Engineer: The target is a peptidoglycan binding domain-containing protein from Candidatus Levybacteria, possibly just one domain of it. The site spans a helix and neighbouring strands and loops.

Target sequence: MQQTKKQKLRVKRKKFGLVLMLTGYSILLLTGFSYLVQLRFFPDALISPISKQSFASIAAVLERKKIAYESIEKIDNYYLIRMKDNGEVLIPDKKNLEEQVSSLQLILARLKIEGKTFRRLDFRYEKTVILF

Starting binder sequence: HKLSEEELREFLNRVSKKADEVIEEYAEKILKVHGKPFELVIALVSDEEYVPGDWGFEVIYDANLDLSDEVLELIEELSKELNKILKKVAEEV

Structure prediction before any mutation:
């Protein structure tokens, strides 16, 4: 896969999983009817364009990826994330969140191995900027 | 002398115009040799707040990946080429 594909955040769509179990209950050969009704009303209501990032979305991704942070602040067109070691991470609200956090995770792992901390990690430019 | 955020943005746009083709070329070579995609992060690093003479590019990847010596050599070559471009653009400013 090409490197540019990684810079364009892979926008994952959630898939609906359904498990149907019928044991000891009335026999309904139309169990699929309820399933089909659910599918018809479900997909259209969930057609969601890639939406702007929000505090909840950023916090959720950071916590899911086990990235420790102290606070998140919105400043005009970017989010300022303060790390527990006082480093600052700036994530623009127009770039794909999953790609940016993936890069953040990778950078944090690299810096941990090198025994380094950072003052600012800035994703607002054409290339990531790390200020030590 | 220290660049403003606007000057840094313009500088990085100019660097990227020259660098992106090289990055794509090396990414294709690396993928062919390694056989599977993996993430490379190209980062501008500095110990001082946006002073061009102290800048360098680093190519960051997952240290736990099992990368062959050939792939590691390609990453090193990419790093060298990117830093040549960085230096050249910095001298033009």
């Amino acid at each position: 896969m090409q490197q540019t594909k990684k810079q364009k955040l892979r926008v994952k769509r959630k898939k609906f999983g359904l498990v149907l179990m019928l044991t000891g209950y009335s026999i309904l050969l139309l169990t699929g009817f309820s399933y089909l009704v659910q599918l018809r009303f479900f997909p259209d209501a969930l057609i969601s364009p890639i939406s702007k990032q929000s505090f909840a979305s950023i916090a959720a991704v950071l916590e899911r990826k086990k990235i420790a942070y102290e606070s998140i602040e919105k400043i005009d067109n970017y989010y300022l994330i303060r790390m527990k070691d006082n480093g600052e991470v700036l994530i623009p609200d127009k770039k794909n969140l999953e790609e940016q956090v993936s890069s953040l995770q990778l950078i944090l792992a690299r810096l941990k191995i090198e025994g380094k901390t950072f003052r600012r990690l800035d994703f607002r430019y054409e290339k990531t900027v790390i200020l030590f | 002398h220290k660049l403003s955020e606007e000057e840094l943005r313009e500088f990085l746009n100019r660097v990227s115009k020259k660098a992106d083709e090289v990055i794509e070329e090396y990414a294709e070579k690396i993928l062919k040799v390694h056989g599977k995609p993996f993430e490379l992060v190209i980062a501008l690093v500095s110990d001082e707040e946006y002073v061009p003479g102290d800048w360098g590019f680093e190519v960051i990847y997952d240290a736990n990946l099992d990368l062959s010596d050939e792939v590691l050599e390609l990453i090193e070559e990419l790093s060298k080429e990117l830093n040549k471009i960085l230096k050249k653009v910095a001298e033009e400013v």

How do they meet?

Analyst: All structures and binding effects here are computed, not measured. The binder has 93 residues, so anything numbered above 100 is the target's. The binder's first strand pairs with the backbone of T128, I130 and F132. Its second strand lies against the target helix at L106, I107 and R110, and its first helix runs past Y125 and K127.

Engineer: The first round changes the binder's L to K at position 8, D to F at 20 and I to L at 60. What happens?

Analyst: Predicted binding is greatly reduced. Originally L8 rests on Y125, D20 forms a salt bridge with K127, and I60 nestles against L106, I107 and R110. The variant has no reliable placement, so its contacts are unknown.

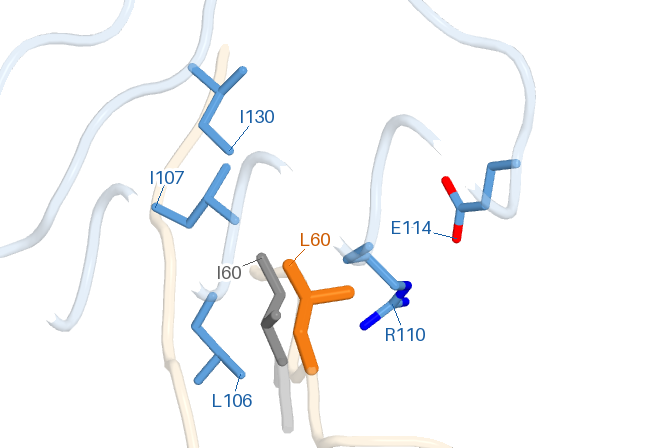
I to L at position 60, overlaid on the earlier pose near L106, I107 and R110, with old side chains gray, new ones orange and target residues blue. The close-ups each come from a single predicted structure, whose polar contacts are dashed; only those that persist from model to model count as bonds in the text.

Engineer: What about S to M at position 16, I to V at 60 and D to V at 62?

Analyst: That is predicted to bind far worse. M16 trades a hydrogen bond to K127 for packing, the smaller V60 loses I107, and position 62 still only grazes L106. The binder shifts, and E5, L8 and R9 release R124 and Y125.

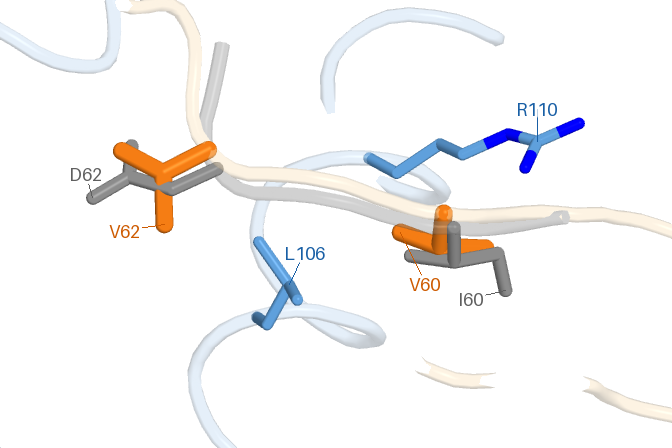
I to V at position 60 and D to V at 62 near target L106 and R110, with the old binder overlaid on the new pose.

Engineer: And E to H at position 28, L to Y at 31 and I to E at 60?

Analyst: They are predicted to impair binding severely, leaving no trustworthy pose. Only I60 has steady target contacts beforehand, so I suspect the charge introduced beside greasy L106 and I107.

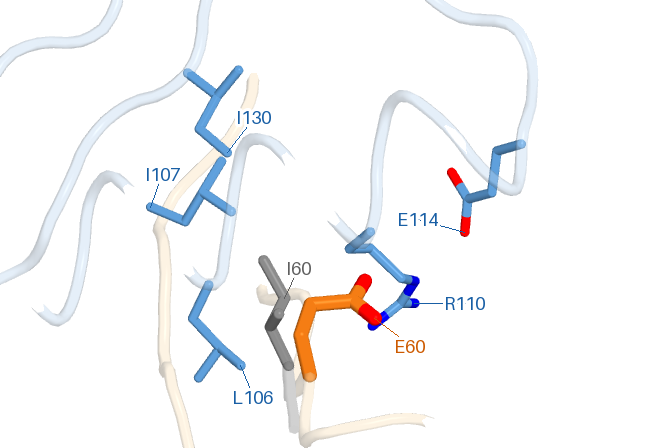
I to E at position 60, overlaid on the earlier pose near target L106, I107 and R110.

Engineer: Next come R to V at position 9, D to G at 20 and I to Q at 60.

Analyst: This underperforms badly in silico, again without a dependable pose. Valine cannot make R9's hydrogen bond to the R124 backbone, glycine cannot pair with K127, and glutamine is polar for a hydrophobic patch.

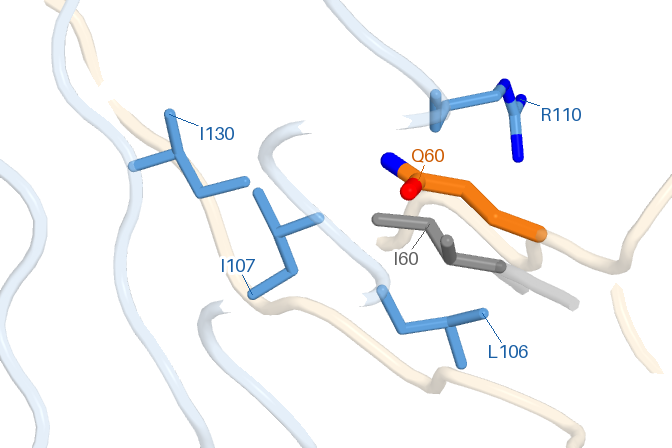
I to Q at position 60, overlaid on the earlier pose near target L106, I107 and R110.

Engineer: How about S to K at position 16, E to H at 28 and E to F at 49?

Analyst: The set is predicted to be very harmful, and the placement is uncertain. Phenylalanine cannot keep E49's salt bridge with R120, and lysine would put positive charge near K127, the partner of S16.

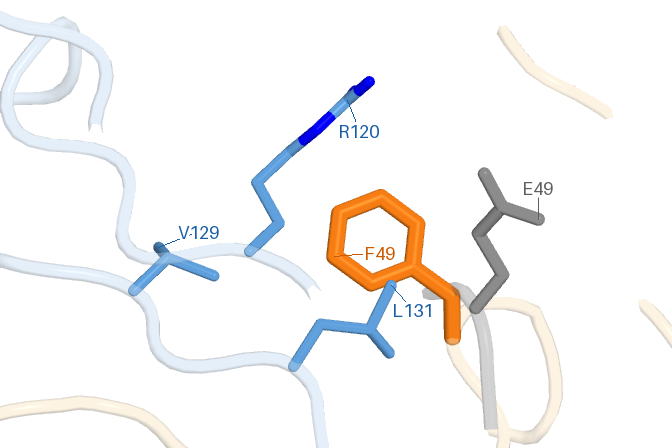
E to F at position 49, with target R120, V129 and L131.

Engineer: Then L to N at position 8, D to F at 20 and E to M at 39?

Analyst: Predicted binding is sharply reduced, with no credible pose. The substitutions remove the side chains that pack on Y125, pair with K127 and hydrogen-bond to S102 and S103. The starting design remains the running best.

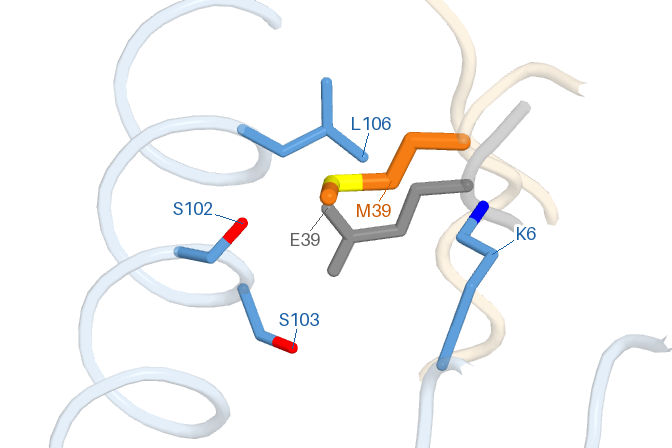
E to M at position 39, overlaid on the earlier pose near target S102, S103 and L106.

Engineer: What of E to P at position 39, L to I at 40 and D to A at 54?

Analyst: Predicted binding is greatly improved, and this becomes the running best. P39 gives up the serine hydrogen bonds and only brushes L106, while positions 40 and 54 make no steady contact before or after. The binder shifts, bringing I23 and L44 onto K127 and D20 near the like-charged E126. Proline may stiffen the loop usefully, though no substitution is isolated. E5, L8 and R9 let go as in round two, so their contacts look dispensable.

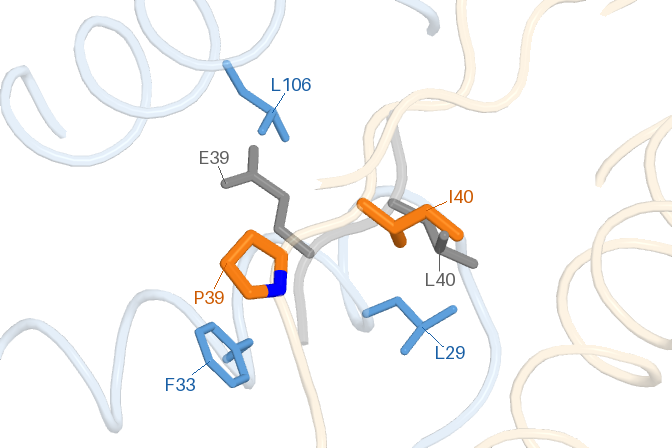
E to P at position 39 and L to I at 40 near target L29, F33 and L106, with the old binder overlaid on the new pose.

Engineer: On that design, what do L to N at position 12, P to F at 37 and V to I at 41 do?

Analyst: They are predicted to impair binding. N12 keeps Y125 and adds a hydrogen bond to the K127 backbone, I41 adds L106, and position 37 stays out of contact. E5, L8 and R9 reattach, but I23 and L44 leave K127 and I60 leaves L106, perhaps a poor exchange.

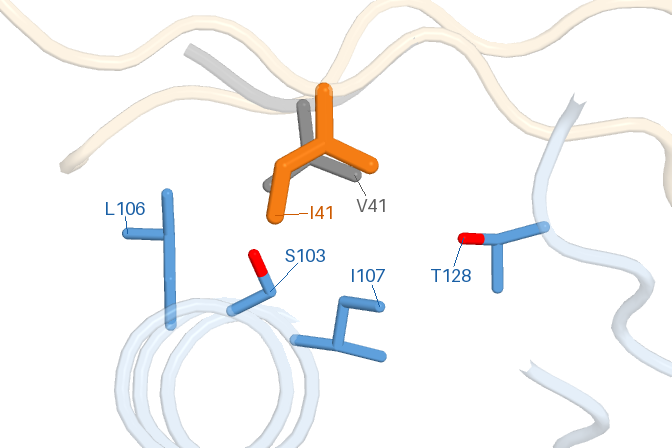
V to I at position 41 near target S103, L106 and I107, with the old binder overlaid on the new pose.

Engineer: And S to R at position 16, E to V at 28 and P to L at 39?

Analyst: This is predicted to bind much worse, with no reliable pose. Arginine is far bulkier than the serine resting on E126, and leucine would lose any stiffening from P39.

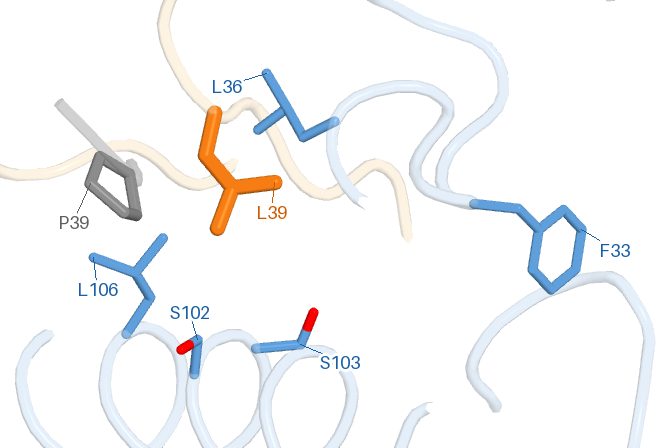
P to L at position 39, with target S102, S103 and L106.

Engineer: What follows from L to V at position 12, D to K at 20 and A to P at 63?

Analyst: The variant underperforms in silico. In a different pose, V12 reaches E126 and K127 as well as Y125, and P63 settles against I113. K20 loses the salt bridge to K127, which may outweigh that extra packing.

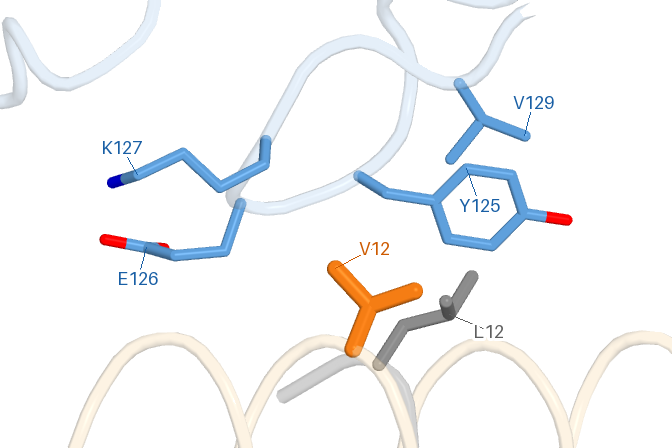
L to V at position 12 near target Y125, E126 and K127, with the old binder overlaid on the new pose.

Engineer: Next are E to N at position 24, D to K at 47 and E to M at 58.

Analyst: Together they are predicted to improve binding, giving a new running best. The pose shifts, and position 47 goes from skimming R119 and F132 to a backbone hydrogen bond with R119. M58 packs against R110 in place of a salt bridge, as arginine's long stem allows. Position 24 has no steady contact either way, and the credit cannot be divided.

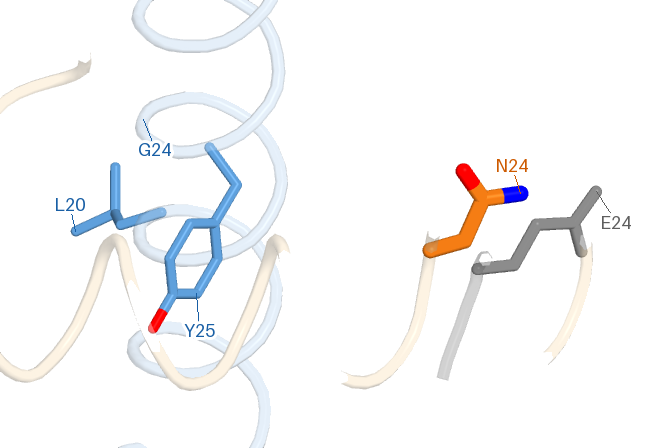
E to N at position 24, with target L20, G24 and Y25.

Engineer: From there, L to M at position 12, S to Q at 16 and L to I at 44?

Analyst: Predicted binding is greatly reduced. M12 and I44 keep their partners, while position 16 moves from E126 to K127. The binder shifts and W55 comes off V129 and L131, though these contacts may not explain so large a drop.

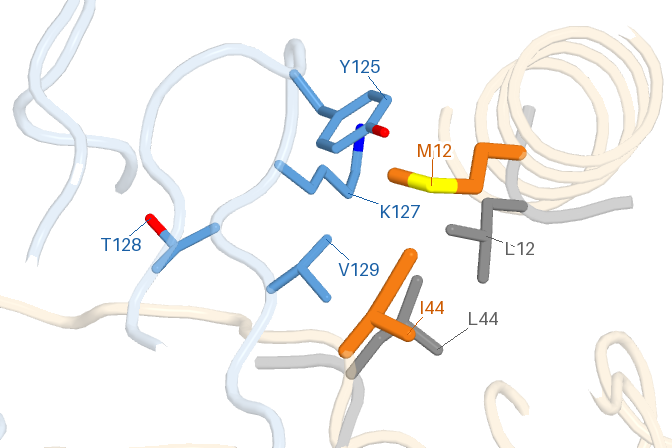
L to I at position 44 and L to M at 12, with target Y125, K127 and V129.

Engineer: How about V to L at position 41, A to N at 43 and I to L at 60?

Analyst: They are predicted to be very harmful. L41 swaps I107 for L106, L60 loses L106, and N43 puts a polar group against T128 and I130. M58 and V59 both lose R110, suggesting that this face depends on shape as well as hydrophobicity.

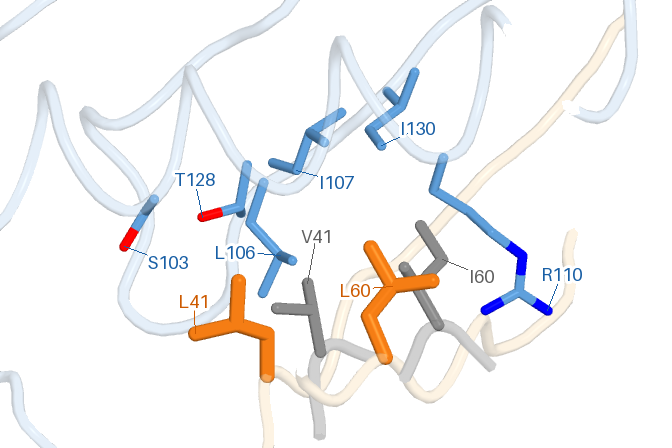
V to L at position 41 and I to L at 60, with target L106, I107 and R110.

Engineer: And I to Q at position 23, L to K at 44 and K to M at 47?

Analyst: That underperforms by a wide margin in silico. Q23 hydrogen-bonds to K127 instead of packing on it. K44 keeps the strand pairing but leaves K127, possibly through charge repulsion. M47 loses R119, and the salt bridge from E49 to R120 disappears.

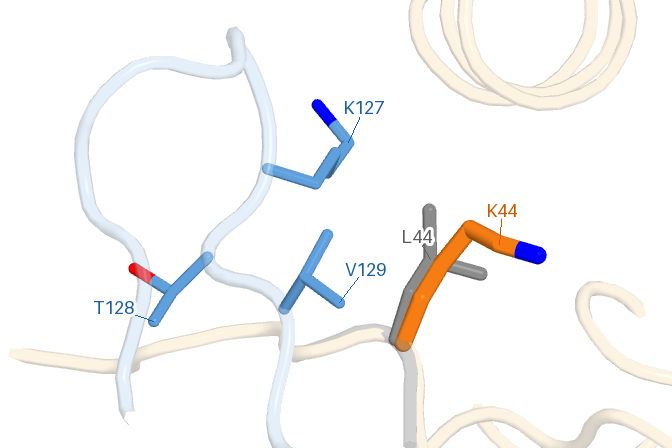
L to K at position 44, with target K127, T128 and V129.

Engineer: What about V to T at position 41, M to A at 58 and I to K at 60?

Analyst: This is predicted to bind far worse, with no dependable pose. All three original side chains pack against the target helix, which probably resists polar or shortened replacements, especially a lysine beside R110.

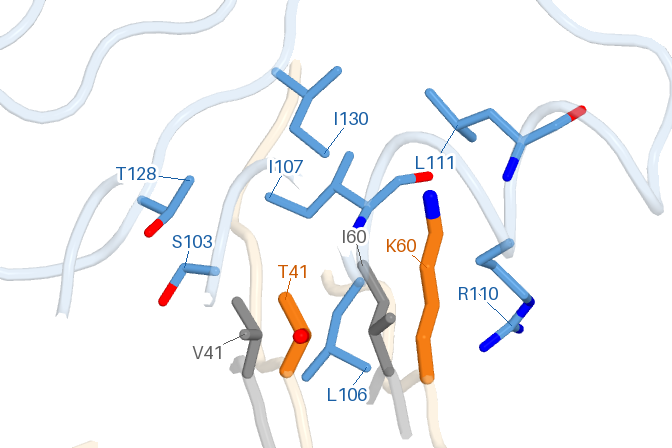
V to T at position 41 and I to K at 60, overlaid on the earlier pose near target L106, I107 and R110.

Engineer: Then L to Y at position 12, A to S at 43 and E to R at 49?

Analyst: Predicted binding is reduced. Y12 adds hydrogen bonds to the backbone of E126 and K127, and S43 retains T128 and I130. R49 keeps L131 but cannot pair with R120, a plausible cost, while S16 leaves E126 and L44 leaves K127.

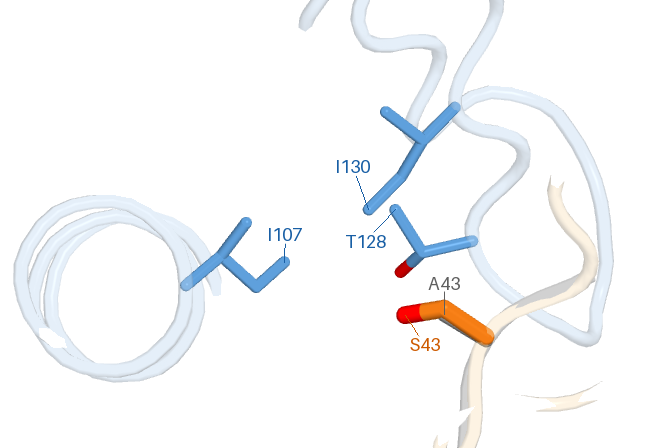
A to S at position 43, with target I107, T128 and I130.

Engineer: What do L to I at position 44, W to Y at 55 and M to E at 58 do?

Analyst: Predicted binding is essentially unchanged, so the running best stays. I44 keeps its contacts, Y55 loses V129 and L131, and E58 restores the salt bridge with R110. Unless the effects cancel, neither W55 nor M58 is essential.

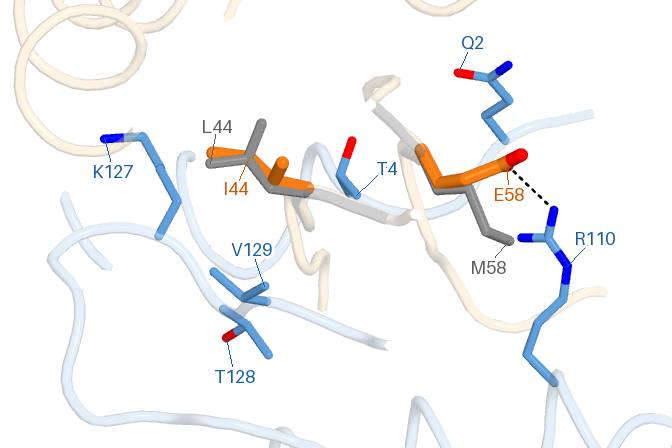
L to I at position 44 and M to E at 58 near target R110, K127 and V129, with the old binder overlaid on the new pose.

Engineer: And L to A at position 44, V to L at 45 and E to K at 49?

Analyst: They are predicted to impair binding. L45 still covers I130 and F132, and A44 keeps the backbone pairing but no longer reaches K127. K49 loses the salt bridge to R120, and K47 loses its bond to R119 as the pose shifts.

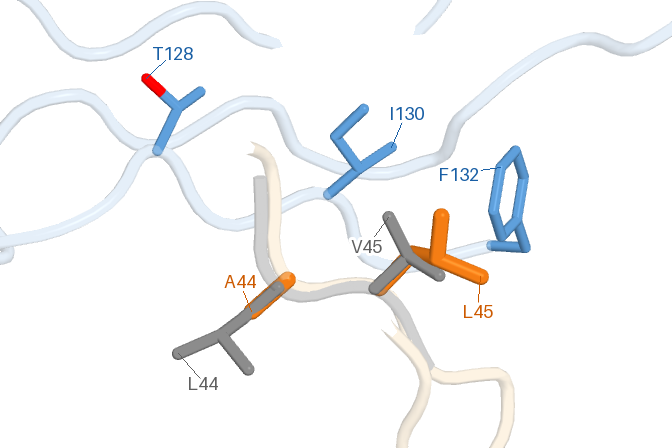
L to A at position 44 and V to L at 45 near target T128, I130 and F132, with the old binder overlaid on the new pose.

Engineer: Which design is best overall?

Analyst: The one from round eleven, which also carries the substitutions from round seven. It is predicted to bind far better than the start, with a confidently modelled interface.

Its sequence: HKLSEEELREFLNRVSKKADEVINEYAEKILKVHGKPFPIVIALVSKEEYVPGAWGFMVIYDANLDLSDEVLELIEELSKELNKILKKVAEEV

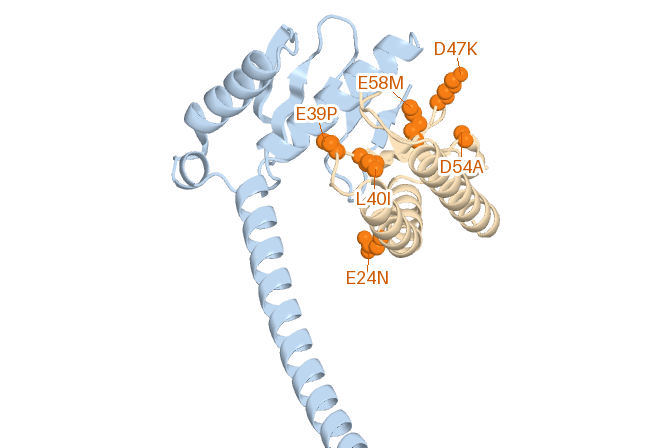
The final complex, with the target pale blue, the binder pale orange and side chains that differ from the start as orange spheres.

Engineer: So what does this target want from a binder?

Analyst: The predictions favor a strand that pairs with T128, I130 and F132 through the backbone at positions 44 and 46, with compact nonpolar side chains at 41, 43 and 45. They favor isoleucine at 60 against L106, I107 and R110, since every variant replacing it fares far worse. Around K127 they favor an acid at 20, hydrophobic packing from 23 and leucine or isoleucine at 44, with a small serine at 16 and leucine at 12 against Y125. Glutamate at 49 suits R120, proline at 39 belongs to the largest gain, and 58 appears to accept methionine or glutamate.

They disfavor polar groups on the patch facing the target helix, bulk at 16, and positive charge at 20, 44 or 49. Because substitutions always come in groups, each of these preferences is an inference.